Editing a minibinder against a DinB-like domain-containing protein

The target is a DinB-like domain-containing protein, with the sequence: MRNVIQVVREALLTNFKELDNWFEKDQALLHFKPDRDQWNIREVLEHITLTNYFLLLIINKSTRRALDRKRNGHTVILQADYEDKFNQIDVIGSKSFGWVRPEHMEPTGLKNIQEVKALLKQQYAQCMYNLSLLKNGEGVLVFTNMSVNHLGKLDIYQYIYFLTKHIERHIRQMKRLEKEFEESAVLT

The starting binder is: MTLEEFEAMAKGMSRDELEAELKKLKKEFSVLYDKIASGASDSDEDHDELQHLFSMISIVFMLLNQ

A model of the two together, with the target as the first chain:
Amino acid sequence: MRNVIQVVREALLTNFKELDNWFEKDQALLHFKPDRDQWNIREVLEHITLTNYFLLLIINKSTRRALDRKRNGHTVILQADYEDKFNQIDVIGSKSFGWVRPEHMEPTGLKNIQEVKALLKQQYAQCMYNLSLLKNGEGVLVFTNMSVNHLGKLDIYQYIYFLTKHIERHIRQMKRLEKEFEESAVLT
Amino acid sequence: MTLEEFEAMAKGMSRDELEAELKKLKKEFSVLYDKIASGASDSDEDHDELQHLFSMISIVFMLLNQ
């Protein structure tokens, strides 16, 4: 159990540190759109905050419910195949598949980038705080459906890990945008 | 209705019916999302329904992309 919590903490740290570097990129890169149907980097960063907000509504509520269940005498029991779910979630970060988004997760492109950066810092702190509250394995006491890519039911640790893999997916997207931008600058 | 019952029903829908269902579910999700995000509700029931709606949306989307 404590090894799982450390894996999730390290994934959060790695991904949010890398996101921080993207805010320091030149304005020309941040606004680069390779075509009208693709997000630029500012829009991708905004989308990450919007999706994190939704996921954190669920994670925060589940954290409170898990602590209540622990106080009411529910026992922390880990299934033998627990780590197999983490391997399934890993695929989210790298594999191409369709993902539906409610309208609240569509970026406007109009939000101030320093506000987006501040939101990401707050979201990181909230994830770390939830993990600190769940330090004794309480996160296995509540399961929530995650129908994306047929993941099924996730506990709180797995749900936070999913959040980190969604970030990882978009970091890869931004790296592709940067490469396209650099190639277009050479040609002009 | 359970997610299993919903999926079985949705598998019987035409593409046009699935697209209409997706639009309907996204609207219902948006209304409940605004209620919870604004702080007008913090109930377990509303959070469970929000997640249930998101799951139904995901199911319909996957069927449309087969």
């Amino acid at each position: 159990m404590r090894n799982v919590i450390q894996v999730v903490r390290e994934a959060l740290l790695t991904n949010f540190k890398e996101l921080d570097n993207w805010f320091e990129k030149d304005q020309a890169l941040l606004h680069f759109k390779p075509d009208r149907d693709q997000w630029n980097i500012r829009e991708v960063l905004e989308h990450i905050t919007l999706t994190n907000y939704f996921l954190l509504l669920i994670i925060n509520k589940s954290t409170r419910r898990a602590l209540d269940r622990k106080r009411n005498g529910h026992t922390v029991i880990l299934q033998a195949d627990y780590e197999d779910k983490f391997n399934q979630i890993d695929v989210i970060g790298s594999k191409s598949f369709g993902w539906v988004r409610p309208e609240h997760m569509e970026p406007t492109g109009l939000k101030n980038i320093q506000e987006v950066k501040a939101l990401l810092k707050q979201q990181y702190a909230q994830c770390m705080y939830n993990l600190s509250l769940l330090k004794n394995g309480e996160g296995v006491l509540v399961f929530t459906n995650m129908s994306v890519n047929h993941l099924g039911k996730l506990d709180i640790y797995q749900y936070i890990y999913f959040l980190t893999k969604h970030i990882e997916r978009h970091i890869r997207q931004m790296k592709r945008l940067e490469k396209e931008f650099e190639e277009s600058a050479v040609l002009t | 209705m359970t997610l299993e019952e919903f999926e079985a029903m949705a598998k019987g829908m035409s593409r046009d019916e699935l697209e209409a269902e997706l639009k309907k579910l996204k609207k219902e999700f948006s209304v409940l999302y605004d209620k919870i995000a604004s702080g007008a509700s913090d109930s377990d029931e509303d959070h469970d329904e929000l997640q249930h709606l998101f799951s139904m949306i995901s199911i319909v989307f996957m069927l449309l992309n087969q």

None of these binders has been made or tested, so all structures and outcomes are computed rather than measured.

Where does S30Q+Y33E+Q51T belong: stronger binder, weaker binder, or no change? Much weaker, by prediction, and the starting design stays. The mutant cannot be placed reliably on the target, so only the old contacts offer clues. Binder Tyr33 lies against target Tyr53, Phe54, Leu57 and His104, binder Gln51 hydrogen-bonds to the backbone of target Asn145, and binder Ser30 grazes target His104. A charged glutamate probably suits the largely nonpolar patch around Tyr33 poorly, but no single edit can be blamed.

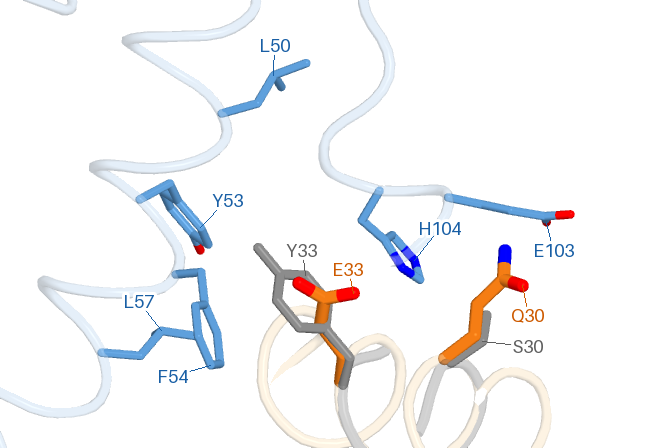
Y33E and S30Q, laid onto the starting pose near target Tyr53, Phe54, Leu57 and His104, with old side chains gray, new ones orange and target residues blue. Throughout, dashed lines are the polar contacts of just the one model drawn; the text counts only contacts that most of the models share.

Does H47Y do anything to binding at all? Yes, it greatly strengthens predicted binding, and the edit is carried forward. In the binder's third helix, His47 reaches only target Lys61, whereas tyrosine also rests on target Leu57. The larger ring plausibly covers more of this nonpolar surface. Elsewhere, binder Asp42 gains a salt bridge to target Lys61 and binder Phe54 meets target Met146, though binder Ile36 loses target Leu57.

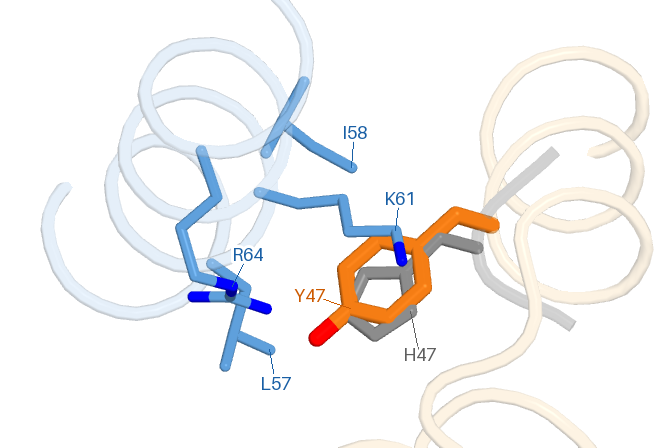
H47Y beside target Leu57, Ile58, Lys61 and Arg64.

May I ask whether F29H reduces the binder's hold on the target? Yes, the modelled hold is weaker than in the best design so far, so Phe29 stays. From the binder's second helix, either ring contacts target Phe54 and Pro102. Histidine adds a hydrogen bond to target His104, but binder Asp34 loses its own bond to that residue. The likely cost is a more polar ring on a hydrophobic surface.

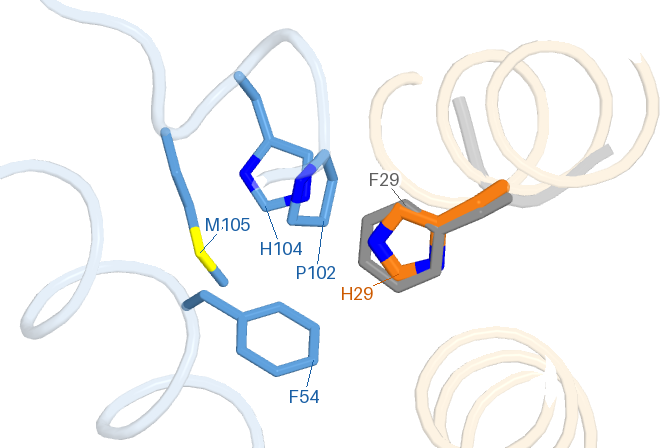
F29H among target Phe54, Pro102, His104 and Met105.

Does F29I make this a weaker binder? Yes, it is predicted to be weaker, and the edit is dropped. Isoleucine is hydrophobic, but it loses target Phe54 and only brushes target Pro102. Together with the histidine mutant, this suggests that the position needs both the reach and the nonpolar character of phenylalanine.

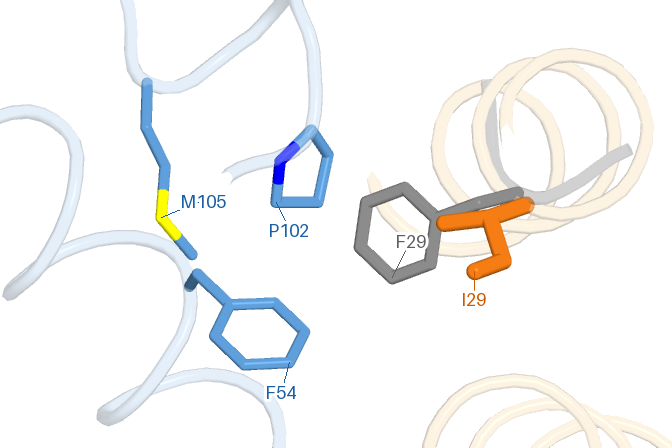
F29I near target Phe54, Pro102 and Met105.

Stronger, weaker or unchanged: which describes S30T+S55K+I57H? Far weaker in the prediction, so none of these edits is kept. Binder Thr30 settles against target His104, and His57 touches target Val100 as isoleucine does. Binder Lys55 lies along target Asn145, Met146 and Ser147 but lacks serine's hydrogen bond to Ser147. Binder Leu3, Ser58 and Met62 also lose contacts. A crowded lysine or a polar ring against valine could be responsible, but their effects cannot be separated.

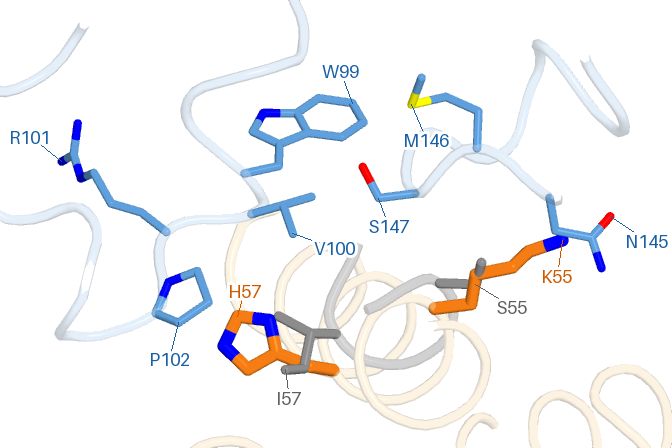
S55K and I57H with target Val100, Asn145, Met146 and Ser147.

Does M62F affect binding at all? Not really, it is predicted to be neutral, and methionine stays. Near the end of the binder's third helix, Met62 rests against target His150, which phenylalanine hardly reaches. That contact seems to contribute little.

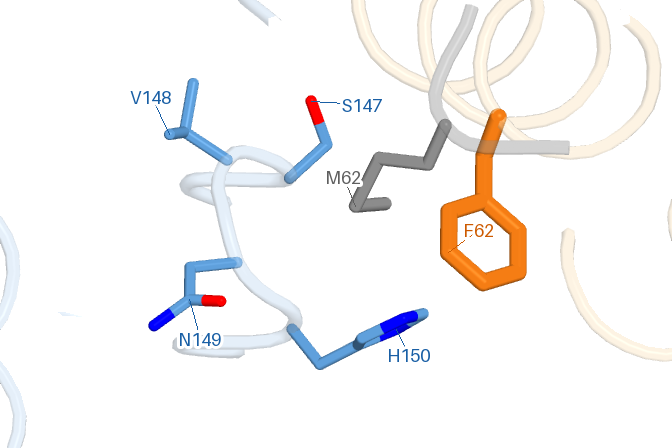
M62F beside the target loop from Ser147 to His150.

Would S43A+Y47H+F61Y loosen the binder's hold? Yes, the computed hold is greatly reduced, and the mutant is set aside. Binder position 43 still just grazes target Lys61, and binder Tyr61 keeps phenylalanine's contacts with target Gly98, Trp99 and Val100. Binder His47, however, gives up target Leu57. Since H47Y alone brings a large gain, its reversal is the likeliest cause.

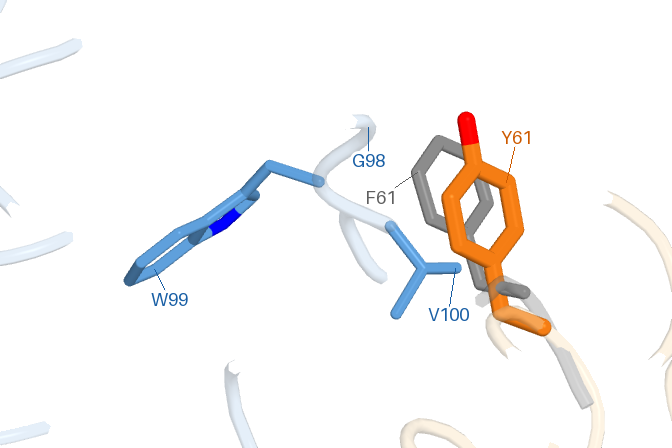
F61Y against target Gly98, Trp99 and Val100.

Is the binder weaker with F61Q? No, predicted binding is about the same, and Phe61 is retained. Glutamine keeps contact with target Val100 while losing target Gly98 and Trp99. Although the aromatic ring covers more of this loop, it appears dispensable.

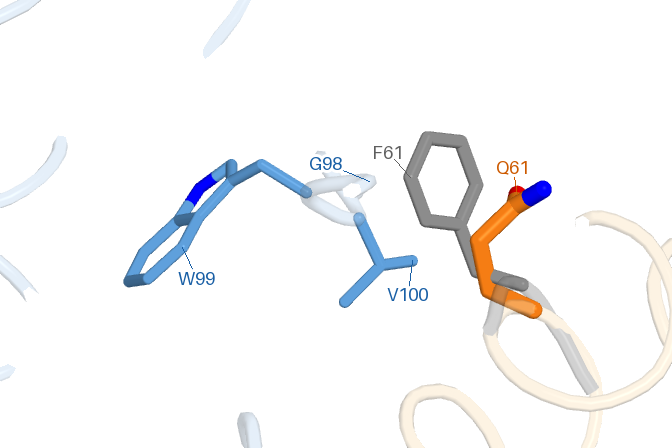
F61Q next to target Gly98, Trp99 and Val100.

Which bin fits I57M: stronger binder, weaker binder, or no change? Stronger binder, as modelled, and it joins H47Y in the best design so far. Both side chains lean on target Val100 from the third helix, so the contacts do not explain the gain. One possibility is that unbranched methionine sits more comfortably in a helix than isoleucine, which branches close to the backbone.

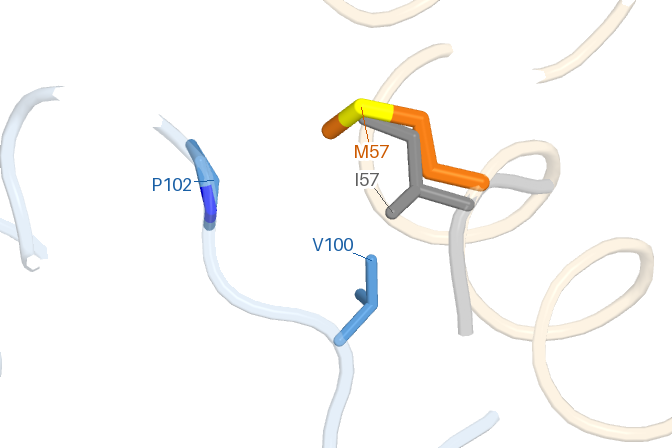
I57M beside target Val100 and Pro102.

Does K26M make any difference to binding? Not really, the prediction is neutral, and Lys26 stays. In the binder's second helix, lysine and methionine alike only skim target Val100 and Arg101. With so little contact, removing the charge presumably has little to act on.

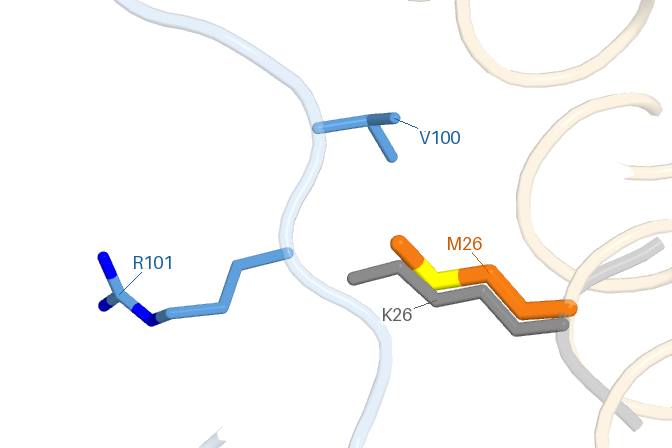
K26M near target Val100 and Arg101.

If I may ask, does S43R+S55N+S58Q reduce how well the binder holds on? No, the predicted hold becomes firmer, and all three edits are carried forward. Arg43, in a binder loop, remains at the fringe of target Lys61. Where binder Ser55 now only brushes target Asn145 and Ser147, asparagine hydrogen-bonds to their backbones and to the Ser147 side chain, and lies against target Met146. Binder Ser58 touches just target Ser147, while glutamine adds target Val100 and Val148 and bonds to the backbones of target Gly98 and Val100. Amides make good partners for exposed backbone, which probably explains the gain, though no edit is tested alone.

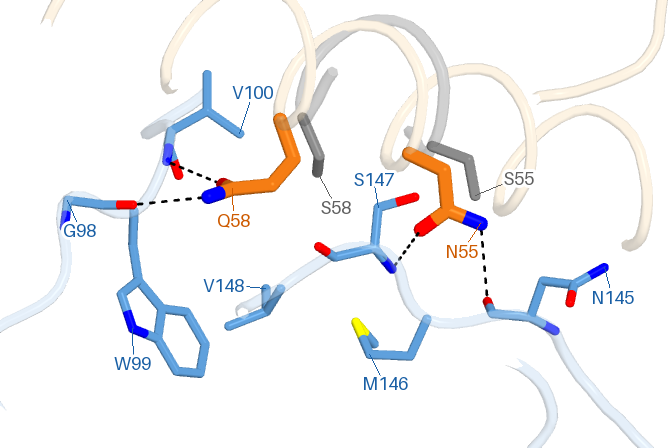
S58Q and S55N with target Gly98 to Val100 and Asn145 to Val148.

Does Q58N make this a weaker binder? No, computed binding is essentially unchanged, and Gln58 stays. The shorter amide loses the bond to target Gly98 but keeps the one to the target's Val100 backbone. It also bonds to target Ser147 and touches target Trp99, which may compensate.

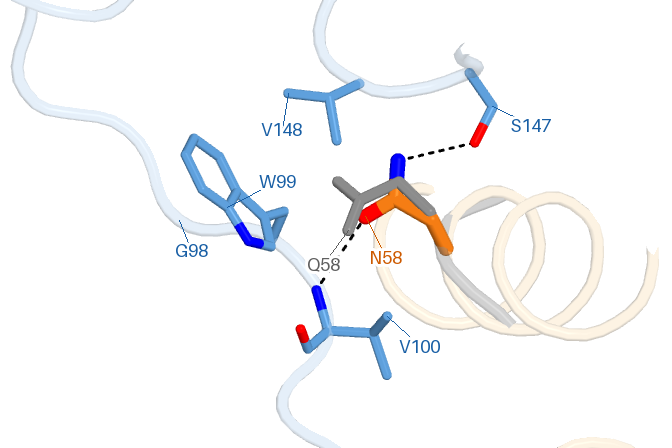
Q58N among target Gly98, Trp99, Val100, Ser147 and Val148.

How does D42N+L50R+F54P sort: stronger, weaker, or no change? Far weaker, by prediction, and it is discarded. No dependable bound arrangement emerges for this mutant. In the best design so far, binder Asp42 forms salt bridges with target Lys61 and Arg64, and binder Leu50 rests on target Phe54. The binder's own Phe54 nestles among target Phe54, Val100, Met146 and Val148. Lost charge pairing, arginine on a hydrophobic patch and a helix-breaking proline could each contribute.

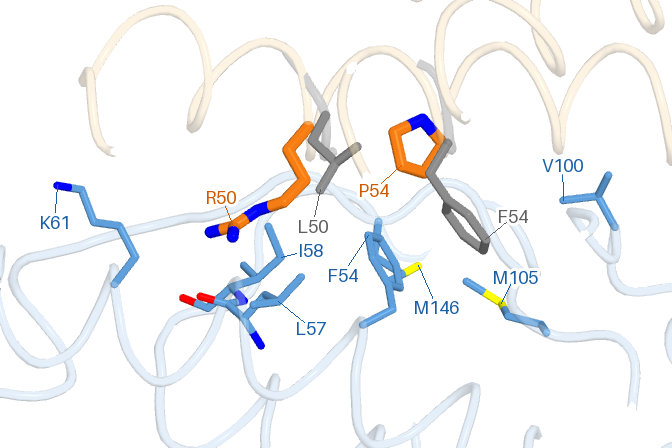
F54P and L50R, laid onto the earlier design's pose near target Phe54, Leu57, Val100 and Met146.

Does M57A+F61Y+M62A do anything to binding? Not really, it is neutral as modelled, and is not adopted. Binder Ala57 keeps target Val100 but loses target Pro102, which methionine reaches in the best design so far. Binder Tyr61 preserves the ring's loop contacts, Ala62 leaves target His150, and binder Lys26 gains a hydrogen bond to the backbone of target Arg101. This end of the helix seems tolerant, although losses and gains might cancel.

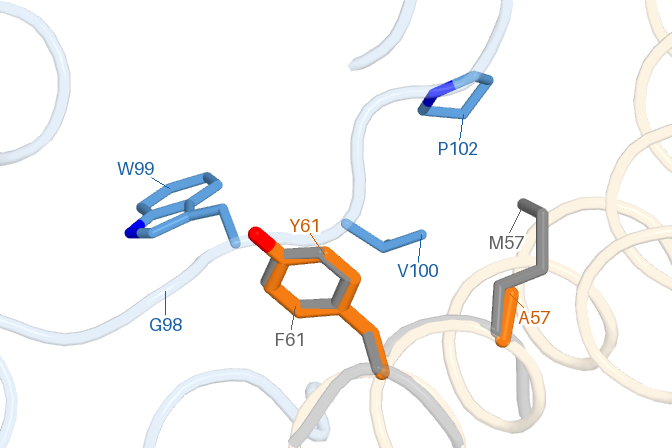
F61Y and M57A beside target Gly98, Trp99, Val100 and Pro102.

Might Q58E lessen the binder's hold? No, the expected hold is about the same, and glutamine remains. Glutamate loses the bond to target Gly98, but still bonds to the target's Val100 backbone and contacts target Trp99, Ser147 and Val148. Glutamine, asparagine and glutamate share that Val100 bond, which may be why they fare alike.

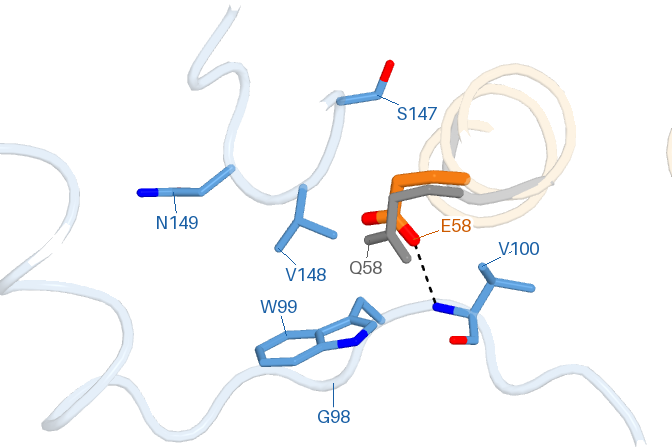
Q58E among target Trp99, Val100, Ser147 and Val148.

Which design comes out best overall? The one carrying S43R+H47Y+S55N+I57M+S58Q, which has a confidently modelled interface and is predicted to bind far better than the start: MTLEEFEAMAKGMSRDELEAELKKLKKEFSVLYDKIASGASDRDEDYDELQHLFNMMQIVFMLLNQ

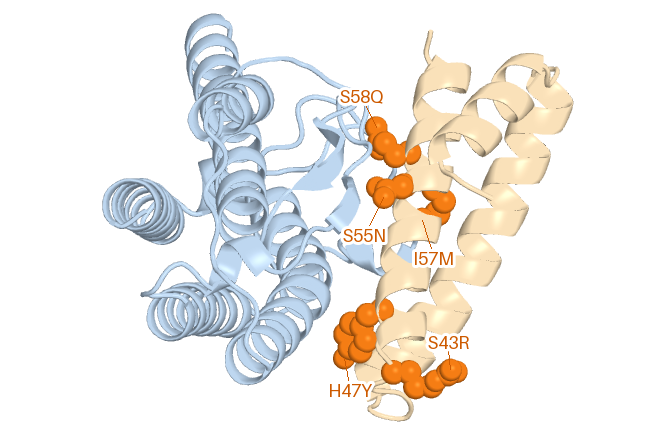
The whole final complex, with the target pale blue, the binder pale orange and side chains that differ from the start as orange spheres.

What does this target want from a binder? The predictions favor aromatic and hydrophobic cover for the target helix bearing Phe54 and Leu57. Single edits support tyrosine at binder position 47 and phenylalanine at 29. Binder Tyr33, Leu50 and Phe54 appear to complete this core, though they are changed only in combinations. Alongside them, acidic binder Asp42, Asp44 and Asp48 pair with the basic patch of target Lys61, Arg64 and Arg65.

Toward the target's strand and loops, the predictions favor methionine at binder position 57 and side chains that hydrogen-bond to backbone: asparagine at 55 together with glutamine, asparagine or glutamate at 58. Binder positions 26, 61 and 62 tolerate the single edits tried. The predictions disfavor histidine at 29 or 47 and isoleucine at 29 and, less certainly, charges in the hydrophobic core, proline at 54, and lysine at 55 combined with histidine at 57.